Designing a minibinder against UPF0235 protein H8F25_00490

The chemical problem at this site is that greasy and charged groups share one surface. The target, UPF0235 protein H8F25_00490 from Synechococcaceae, presents tryptophans and a methionine on its strands, with arginines and glutamates close by. A binder has to cover the nonpolar groups without stranding charges away from water. All structures and outcomes here are computed predictions, not measurements.

Target sequence: MTGHRHRSPSRHNATAAEHQEEGAKALAVWIQPRASRDAVVGEREGMVAIRLQAPPVDGAANAALLRFLARRLGCPTTAVQLLRGERSRCKWVAVEGVPAAELKRRLLALGDT

Starting binder: SWNDLFRNPGFDPRGMIDELSGLIDRLERAVRAAEEAGDTERARFLRDLLERVERFDDRFNREFVKFLAAQ

Co-folded model of the target and the binder:
Amino acid sequence: MTGHRHRSPSRHNATAAEHQEEGAKALAVWIQPRASRDAVVGEREGMVAIRLQAPPVDGAANAALLRFLARRLGCPTTAVQLLRGERSRCKWVAVEGVPAAELKRRLLALGDT
Amino acid sequence: SWNDLFRNPGFDPRGMIDELSGLIDRLERAVRAAEEAGDTERARFLRDLLERVERFDDRFNREFVKFLAAQ
């Protein structure tokens, strides 16, 4: 969407503290599509690397990512949000009520399963 | 340096991520349109540009993740 920018509550750029708080909520994941199965591969350069069977077309990989995360965390899919990176291999996700550090810890602890 | 950029209060890294996503979408559409029109030269040019933007998008996101982790 290239429509008009809607910045609430402020029209100022984010401060260092605001960057820290948003980083505390959103986790960056790196996506490898067309894999033989869905799996957490590990950590790579600060990101959680995730392998998905879904092809990288028509949002299929995005939908598969949200379902995969919900399944591994035992939460409803509606609690998982793709915040940024719809067209990128690096995607920013959040899970309602779960800090990013906890999300990362839980995903990495489950390993390649 | 990437750190100097991200520490600049006039710079909005998350806004940049959103803008890069929009640019990739527009370039993907433009490549498709050129291919459908049979404009091989334009399609090739646009595909090369798209790849360069995608590489920068990947690098930008990786550097921002590193910056956030160091905070």
């Amino acid at each position: 969407m290239t429509g008009h920018r809607h910045r609430s509550p402020s029209r100022h750029n984010a401060t260092a503290a605001e960057h820290q708080e948003e980083g505390a909520k959103a986790l960056a994941v790196w996506i490898q599509p067309r894999a033989s199965r869905d799996a957490v591969v590990g950590e790579r350069e600060g990101m959680v690397a995730i392998r998905l069977q879904a092809p990288p077309v028509d949002g299929a990989a995005n939908a598969a990512l949200l379902r995969f995360l919900a399944r591994r965390l035992g939460c409803p899919t509606t609690a998982v949000q793709l915040l940024r990176g719809e067209r990128s291999r690096c995607k920013w996700v959040a899970v309602e009520g779960v800090p990013a550090a906890e999300l990362k810890r839980r995903l990495l602890a489950l390993g390649d399963t | 340096s990437w750190n100097d950029l991200f520490r600049n209060p006039g710079f909005d890294p998350r806004g940049m991520i959103d803008e890069l996503s929009g640019l990739i979408d527009r370039l993907e559409r433009a490549v498709r349109a050129a291919e459908e029109a049979g404009d091989t030269e334009r399609a090739r040019f646009l595909r090369d540009l798209l790849e360069r933007v995608e590489r920068f998008d990947d690098r930008f996101n990786r550097e921002f993740v590193k910056f956030l982790a160091a905070q």

The 71-residue binder meets the target mainly through helices 2 and 3. Each variant is made from, and compared with, the best design so far.

The first substitution, p.Asp18Tyr, replaces a helix 2 aspartate that forms a salt bridge with target Arg84. The variant seems, in the prediction, to bind less strongly than the starting design. No reliable bound arrangement emerges, possibly because tyrosine cannot supply the negative charge.

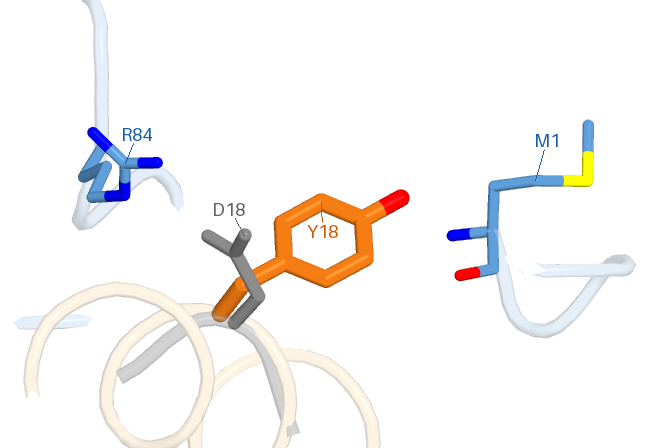
The p.Asp18Tyr variant overlaid on the earlier pose, with the old side chain gray, the new one orange, and target Met1 and Arg84 blue. These views use one predicted model apiece and draw its polar contacts as dashes; only those that persist from model to model count as bonds in the text.

Next door, p.Ile17Lys changes an isoleucine resting against target Arg84. According to the prediction, this variant binds worse. Its placement is uncertain, but lysine probably trades nonpolar packing for repulsion from the arginine.

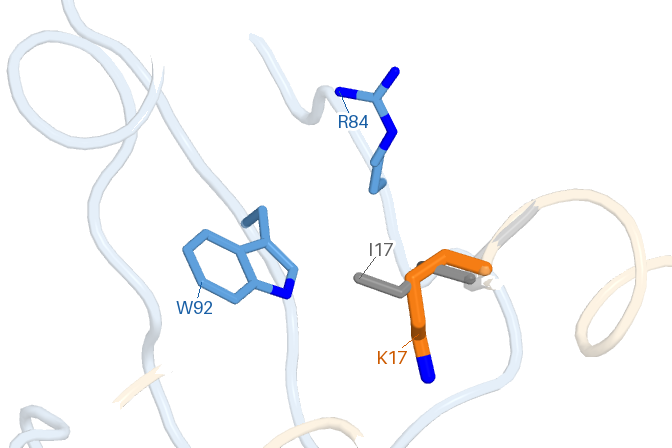
Overlay of p.Ile17Lys on the earlier pose, with target Arg84 and Trp92.

In helix 3, p.Val65Gln alters a valine nestled against target Gly46, Met47 and Trp92. This form is predicted to grip less tightly. It has no dependable docking geometry, and a longer, polar side chain likely suits this greasy patch poorly.

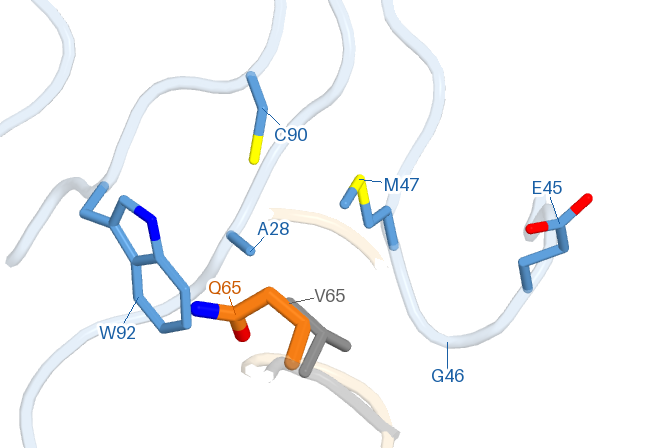
Overlay of p.Val65Gln on the earlier pose, with target Gly46, Met47 and Trp92.

With p.Arg14Phe, helix 2 gives up an arginine that hydrogen-bonds to target His19 and pairs with Glu22, while lying against the similarly charged Arg84. The computed result is greatly improved binding, and the substitution is kept. Phenylalanine contacts target His19, Glu22, Arg84 and Trp92, with a backbone hydrogen bond to Arg84. Aromatic packing and relief of repulsion apparently outweigh the lost polar contacts, including a salt bridge from binder Glu28 to target Arg87.

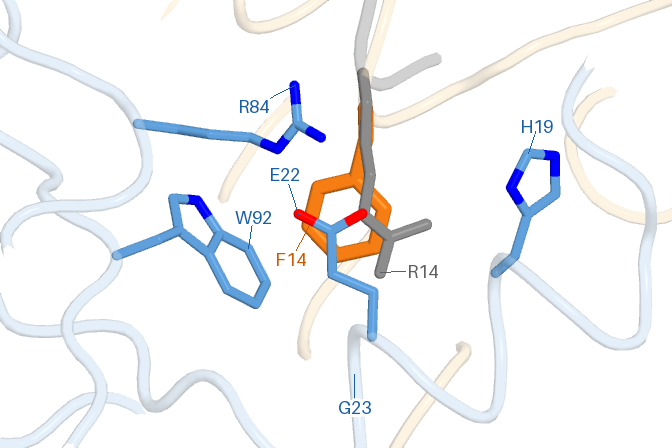
Close-up of p.Arg14Phe with target His19, Glu22, Arg84 and Trp92.

Further along helix 2, p.Ser21Asp replaces a serine hydrogen-bonded to the backbone of target Glu86 and Arg87. The modelled variant seems to bind more strongly than the best design so far, and it is carried forward. Aspartate retains those bonds, adds one to the Ser88 backbone and fits against target residues Gly85 to Arg87. The salt bridge from binder Glu28 also returns. The loop's backbone NH groups plausibly cradle a carboxylate better than a hydroxyl.

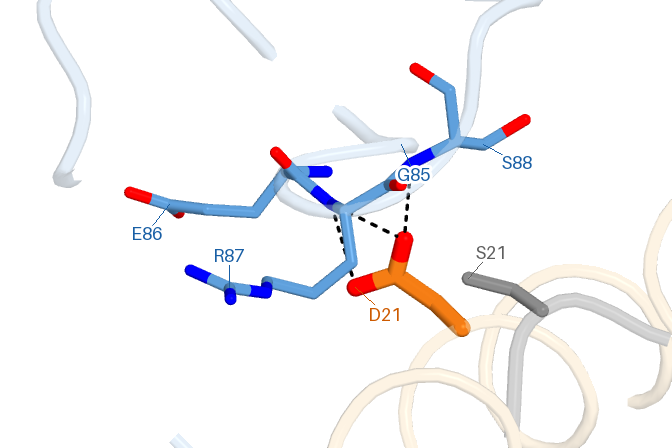
Close-up of p.Ser21Asp with target Gly85, Glu86, Arg87 and Ser88.

The substitution p.Glu28Arg reverses the charge of that helix 2 partner of target Arg87. According to the prediction, binding is about the same, so glutamate stays. The new arginine hydrogen-bonds to the Arg87 backbone, which may offset the missing salt bridge.

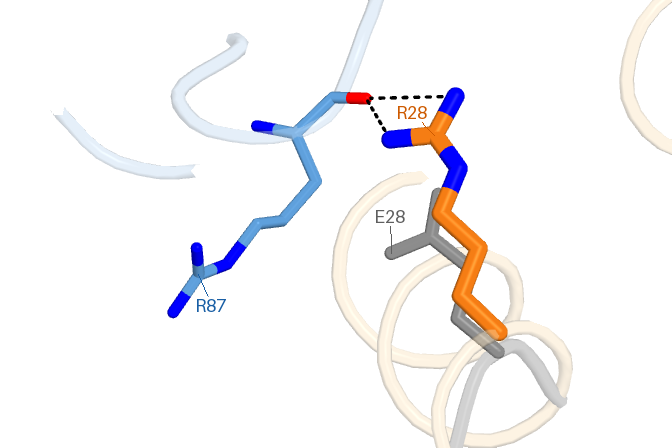
Close-up of p.Glu28Arg with target Arg87.

Early in helix 2, p.Pro13Tyr replaces a proline lying against target His19. This form is expected to grip far less tightly. It cannot be placed with confidence; the larger ring may not fit, or proline may help shape the start of the helix.

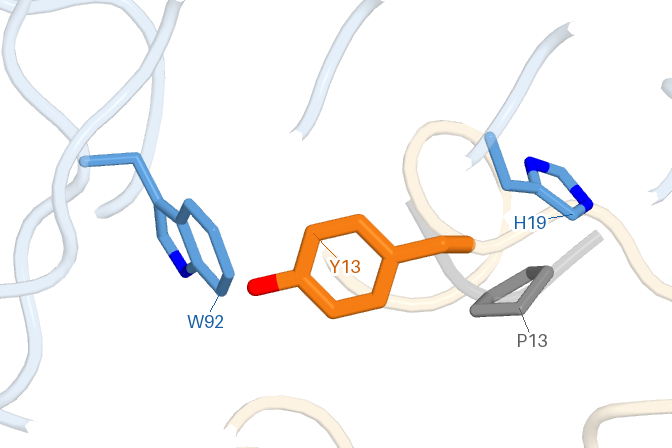
Overlay of p.Pro13Tyr on the earlier pose, with target His19 and Trp92.

In helix 3, p.Asn61Trp removes an asparagine that touches target Cys90 and hydrogen-bonds to Trp92. The calculation gives severely impaired binding. No trustworthy complex results, and I would suspect crowding together with loss of the hydrogen bond.

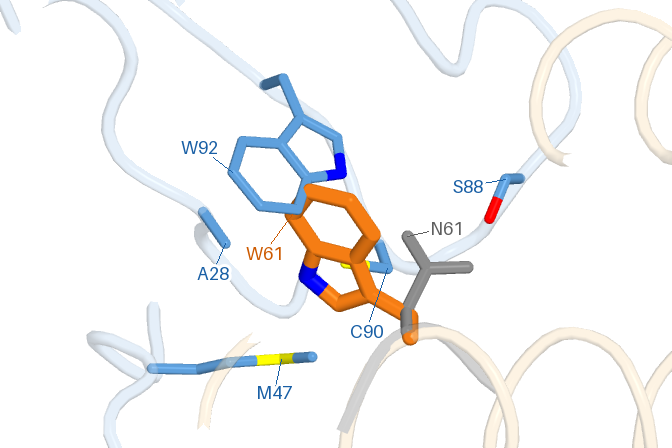
Overlay of p.Asn61Trp on the earlier pose, with target Met47, Cys90 and Trp92.

One turn earlier, p.Asp57Phe replaces an aspartate hydrogen-bonded to target Ser88. It seems from the modelling that this variant binds far less strongly. Its position on the target is unresolved, but a phenyl ring cannot make the same bond, which probably contributes.

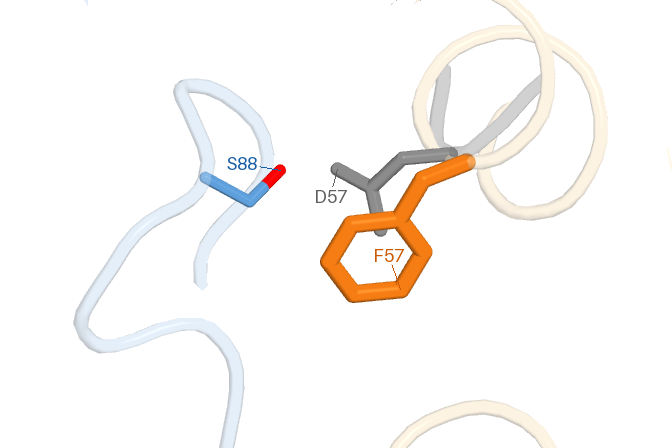
Close-up of p.Asp57Phe with target Ser88.

In the loop before helix 2, p.Asp12Ser shortens a residue that leans on target His19. Predicted binding is essentially no different, and aspartate is retained. Serine only grazes His19, suggesting that this packing contributes little.

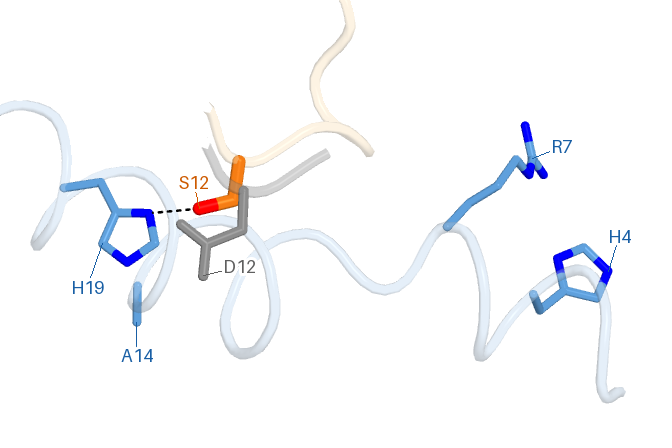
Close-up of p.Asp12Ser with target His4, Arg7, Ala14 and His19.

The helix 3 substitution p.Arg62Met exchanges an arginine that forms a salt bridge with target Glu45 and touches Met47. This form is predicted to grip more tightly and becomes the best design so far. Methionine lies against target Trp30, Arg44, Glu45 and Met47. Broader packing by a flexible, uncharged chain may be worth more here than the ion pair.

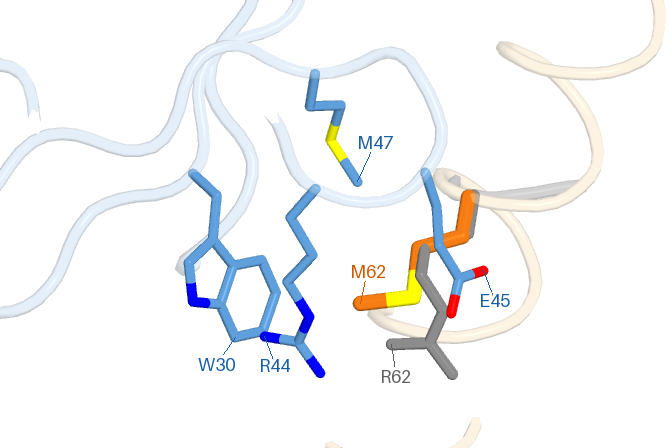
Close-up of p.Arg62Met with target Trp30, Arg44, Glu45 and Met47.

In helix 2, p.Gly22Ala adds a methyl group to a residue with no lasting target contact. The computed outcome is impaired binding. Alanine makes no lasting contact either, so the contacts do not explain the result.

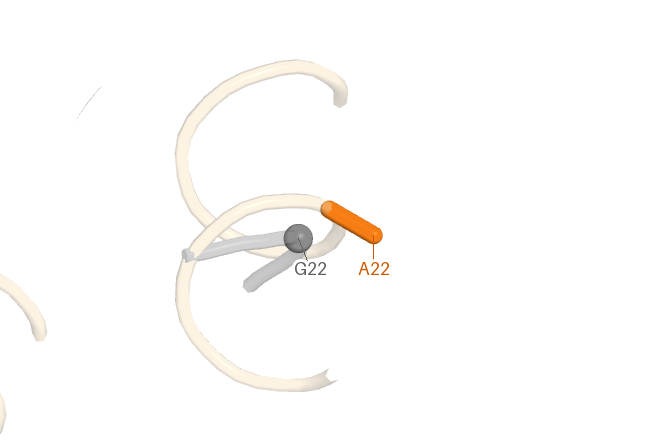
Close-up of p.Gly22Ala, with no target residue near enough to draw.

Returning to helix 3, p.Asp57Ser puts a small polar residue in place of the aspartate bonded to target Ser88. The modelled variant appears to bind less strongly. Serine scarcely reaches Ser88, binder Asp12 and Phe14 lose contacts with target His19, and the backbone bond between Phe14 and target Arg84 disappears. Since both replacements at position 57 fare worse, aspartate's reach and charge probably matter.

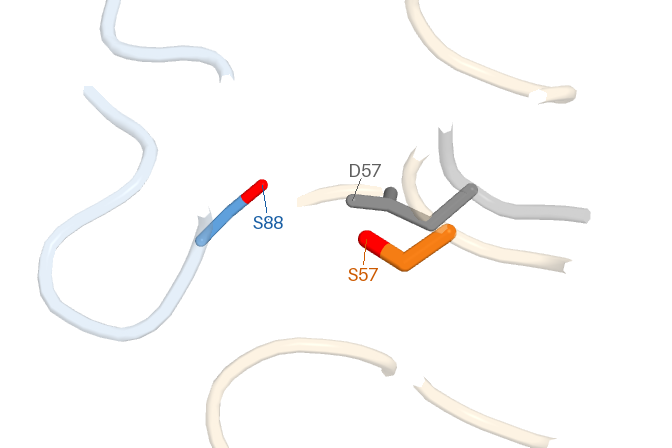
Close-up of p.Asp57Ser with target Ser88.

The substitution p.Arg32Glu reverses a positive charge on helix 2 near target Arg87. According to the prediction, the variant binds much as before, and it is not adopted. The repulsion goes, but glutamate finds no consistent partner, perhaps because the position is too peripheral.

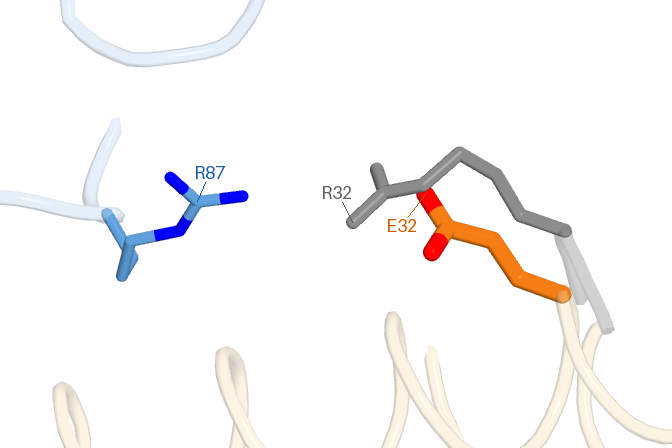
Close-up of p.Arg32Glu with target Arg87.

In helix 3, p.Glu54Asp shortens a glutamate that only brushes target Arg89. This form is expected to hold the target less tightly. Aspartate settles against Arg89, while target His19 gains contact with binder Phe64 and loses its bond to Asp12 and its packing with Phe14. That distant rearrangement may cancel any local gain.

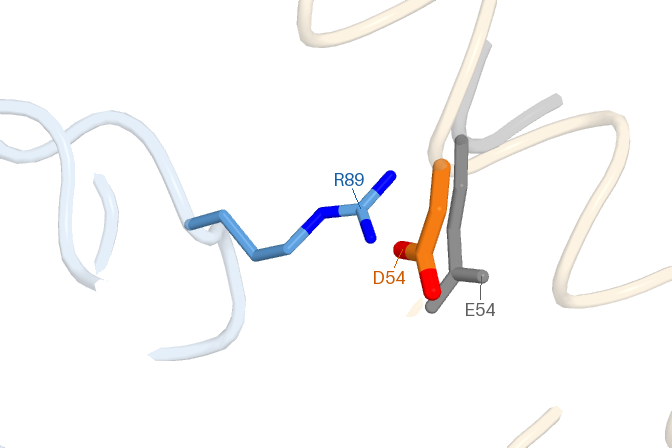
Close-up of p.Glu54Asp with target Arg89.

The loop substitution p.Pro9Ala replaces a proline in marginal contact with target His12. The calculation shows roughly unaltered binding, so proline stays. Alanine makes a backbone hydrogen bond to target Thr15 while binder Asp12 loses its bond to target His19, possibly an even trade.

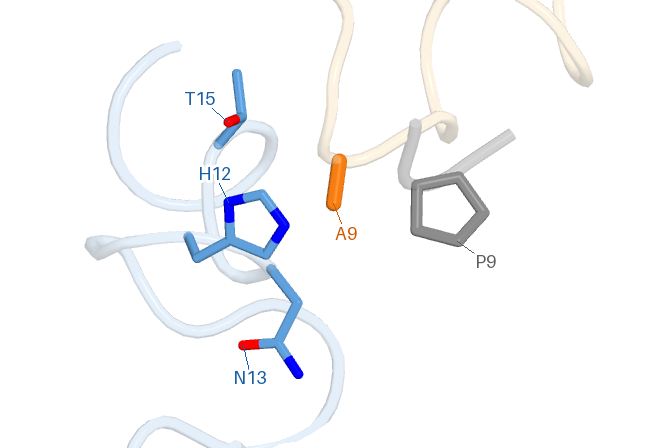
Close-up of p.Pro9Ala with target His12, Asn13 and Thr15.

In helix 3, p.Phe64Tyr adds a hydroxyl to a ring resting on target Trp92. In the prediction, this variant seems to bind less strongly than the best design so far. Tyrosine keeps that contact and hydrogen-bonds to target His19. However, the backbone bond between binder Phe14 and target Arg84 is lost, and binder Asp21 now sits near the negative target Glu86. Accommodating the hydroxyl may shift the interface unfavorably.

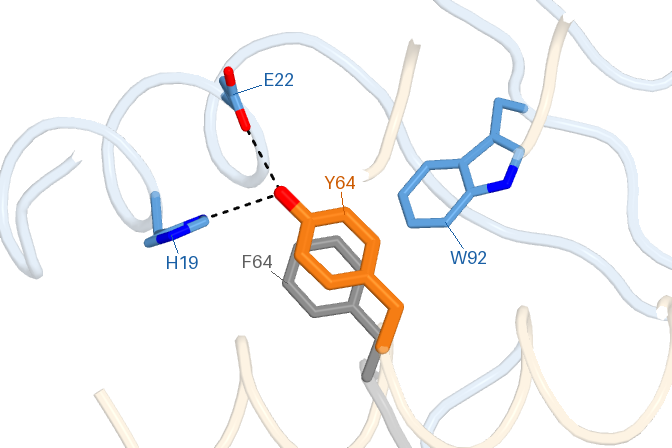
Close-up of p.Phe64Tyr with target His19, Glu22 and Trp92.

The best design overall carries p.Arg14Phe, p.Ser21Asp and p.Arg62Met. It is predicted to bind far better than the start, with a confidently modelled interface.

Final binder: SWNDLFRNPGFDPFGMIDELDGLIDRLERAVRAAEEAGDTERARFLRDLLERVERFDDRFNMEFVKFLAAQ

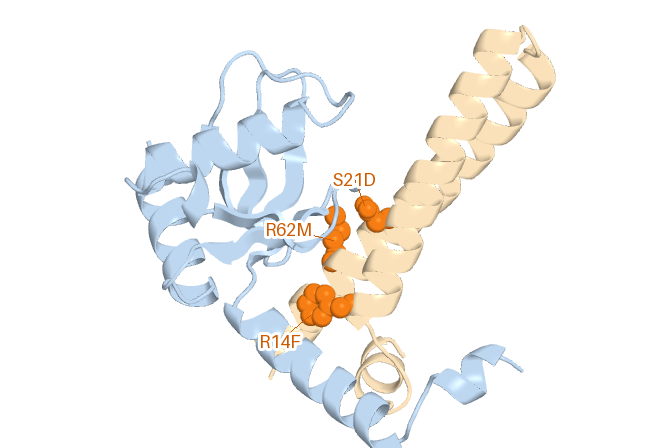
The final complex, with the target pale blue, the binder pale orange and the substituted side chains as orange spheres.

The predictions favor a binder that covers the target's strands with nonpolar side chains. That means an aromatic ring at binder position 14, joined around target Trp92 by Ile17, Phe64, Val65 and the untested Leu68, plus methionine at 62 against target Trp30 and Met47. They also favor compact, well-placed polar groups: binder Asp18 opposite target Arg84, Asp21 against the backbone of the target's Glu86 to Ser88 loop, Asp57 at target Ser88, and Asn61 at target Trp92.

The same predictions argue against large aromatics at binder positions 13, 18, 57 and 61, and against added polarity at 17, 64 and 65. Even small changes at Gly22, Glu54 and Asp57 carry a computed cost, whereas the substitutions tried at 9, 12, 28 and 32 make little difference. A new hydrogen bond or salt bridge is best judged alongside what happens to the rest of the interface.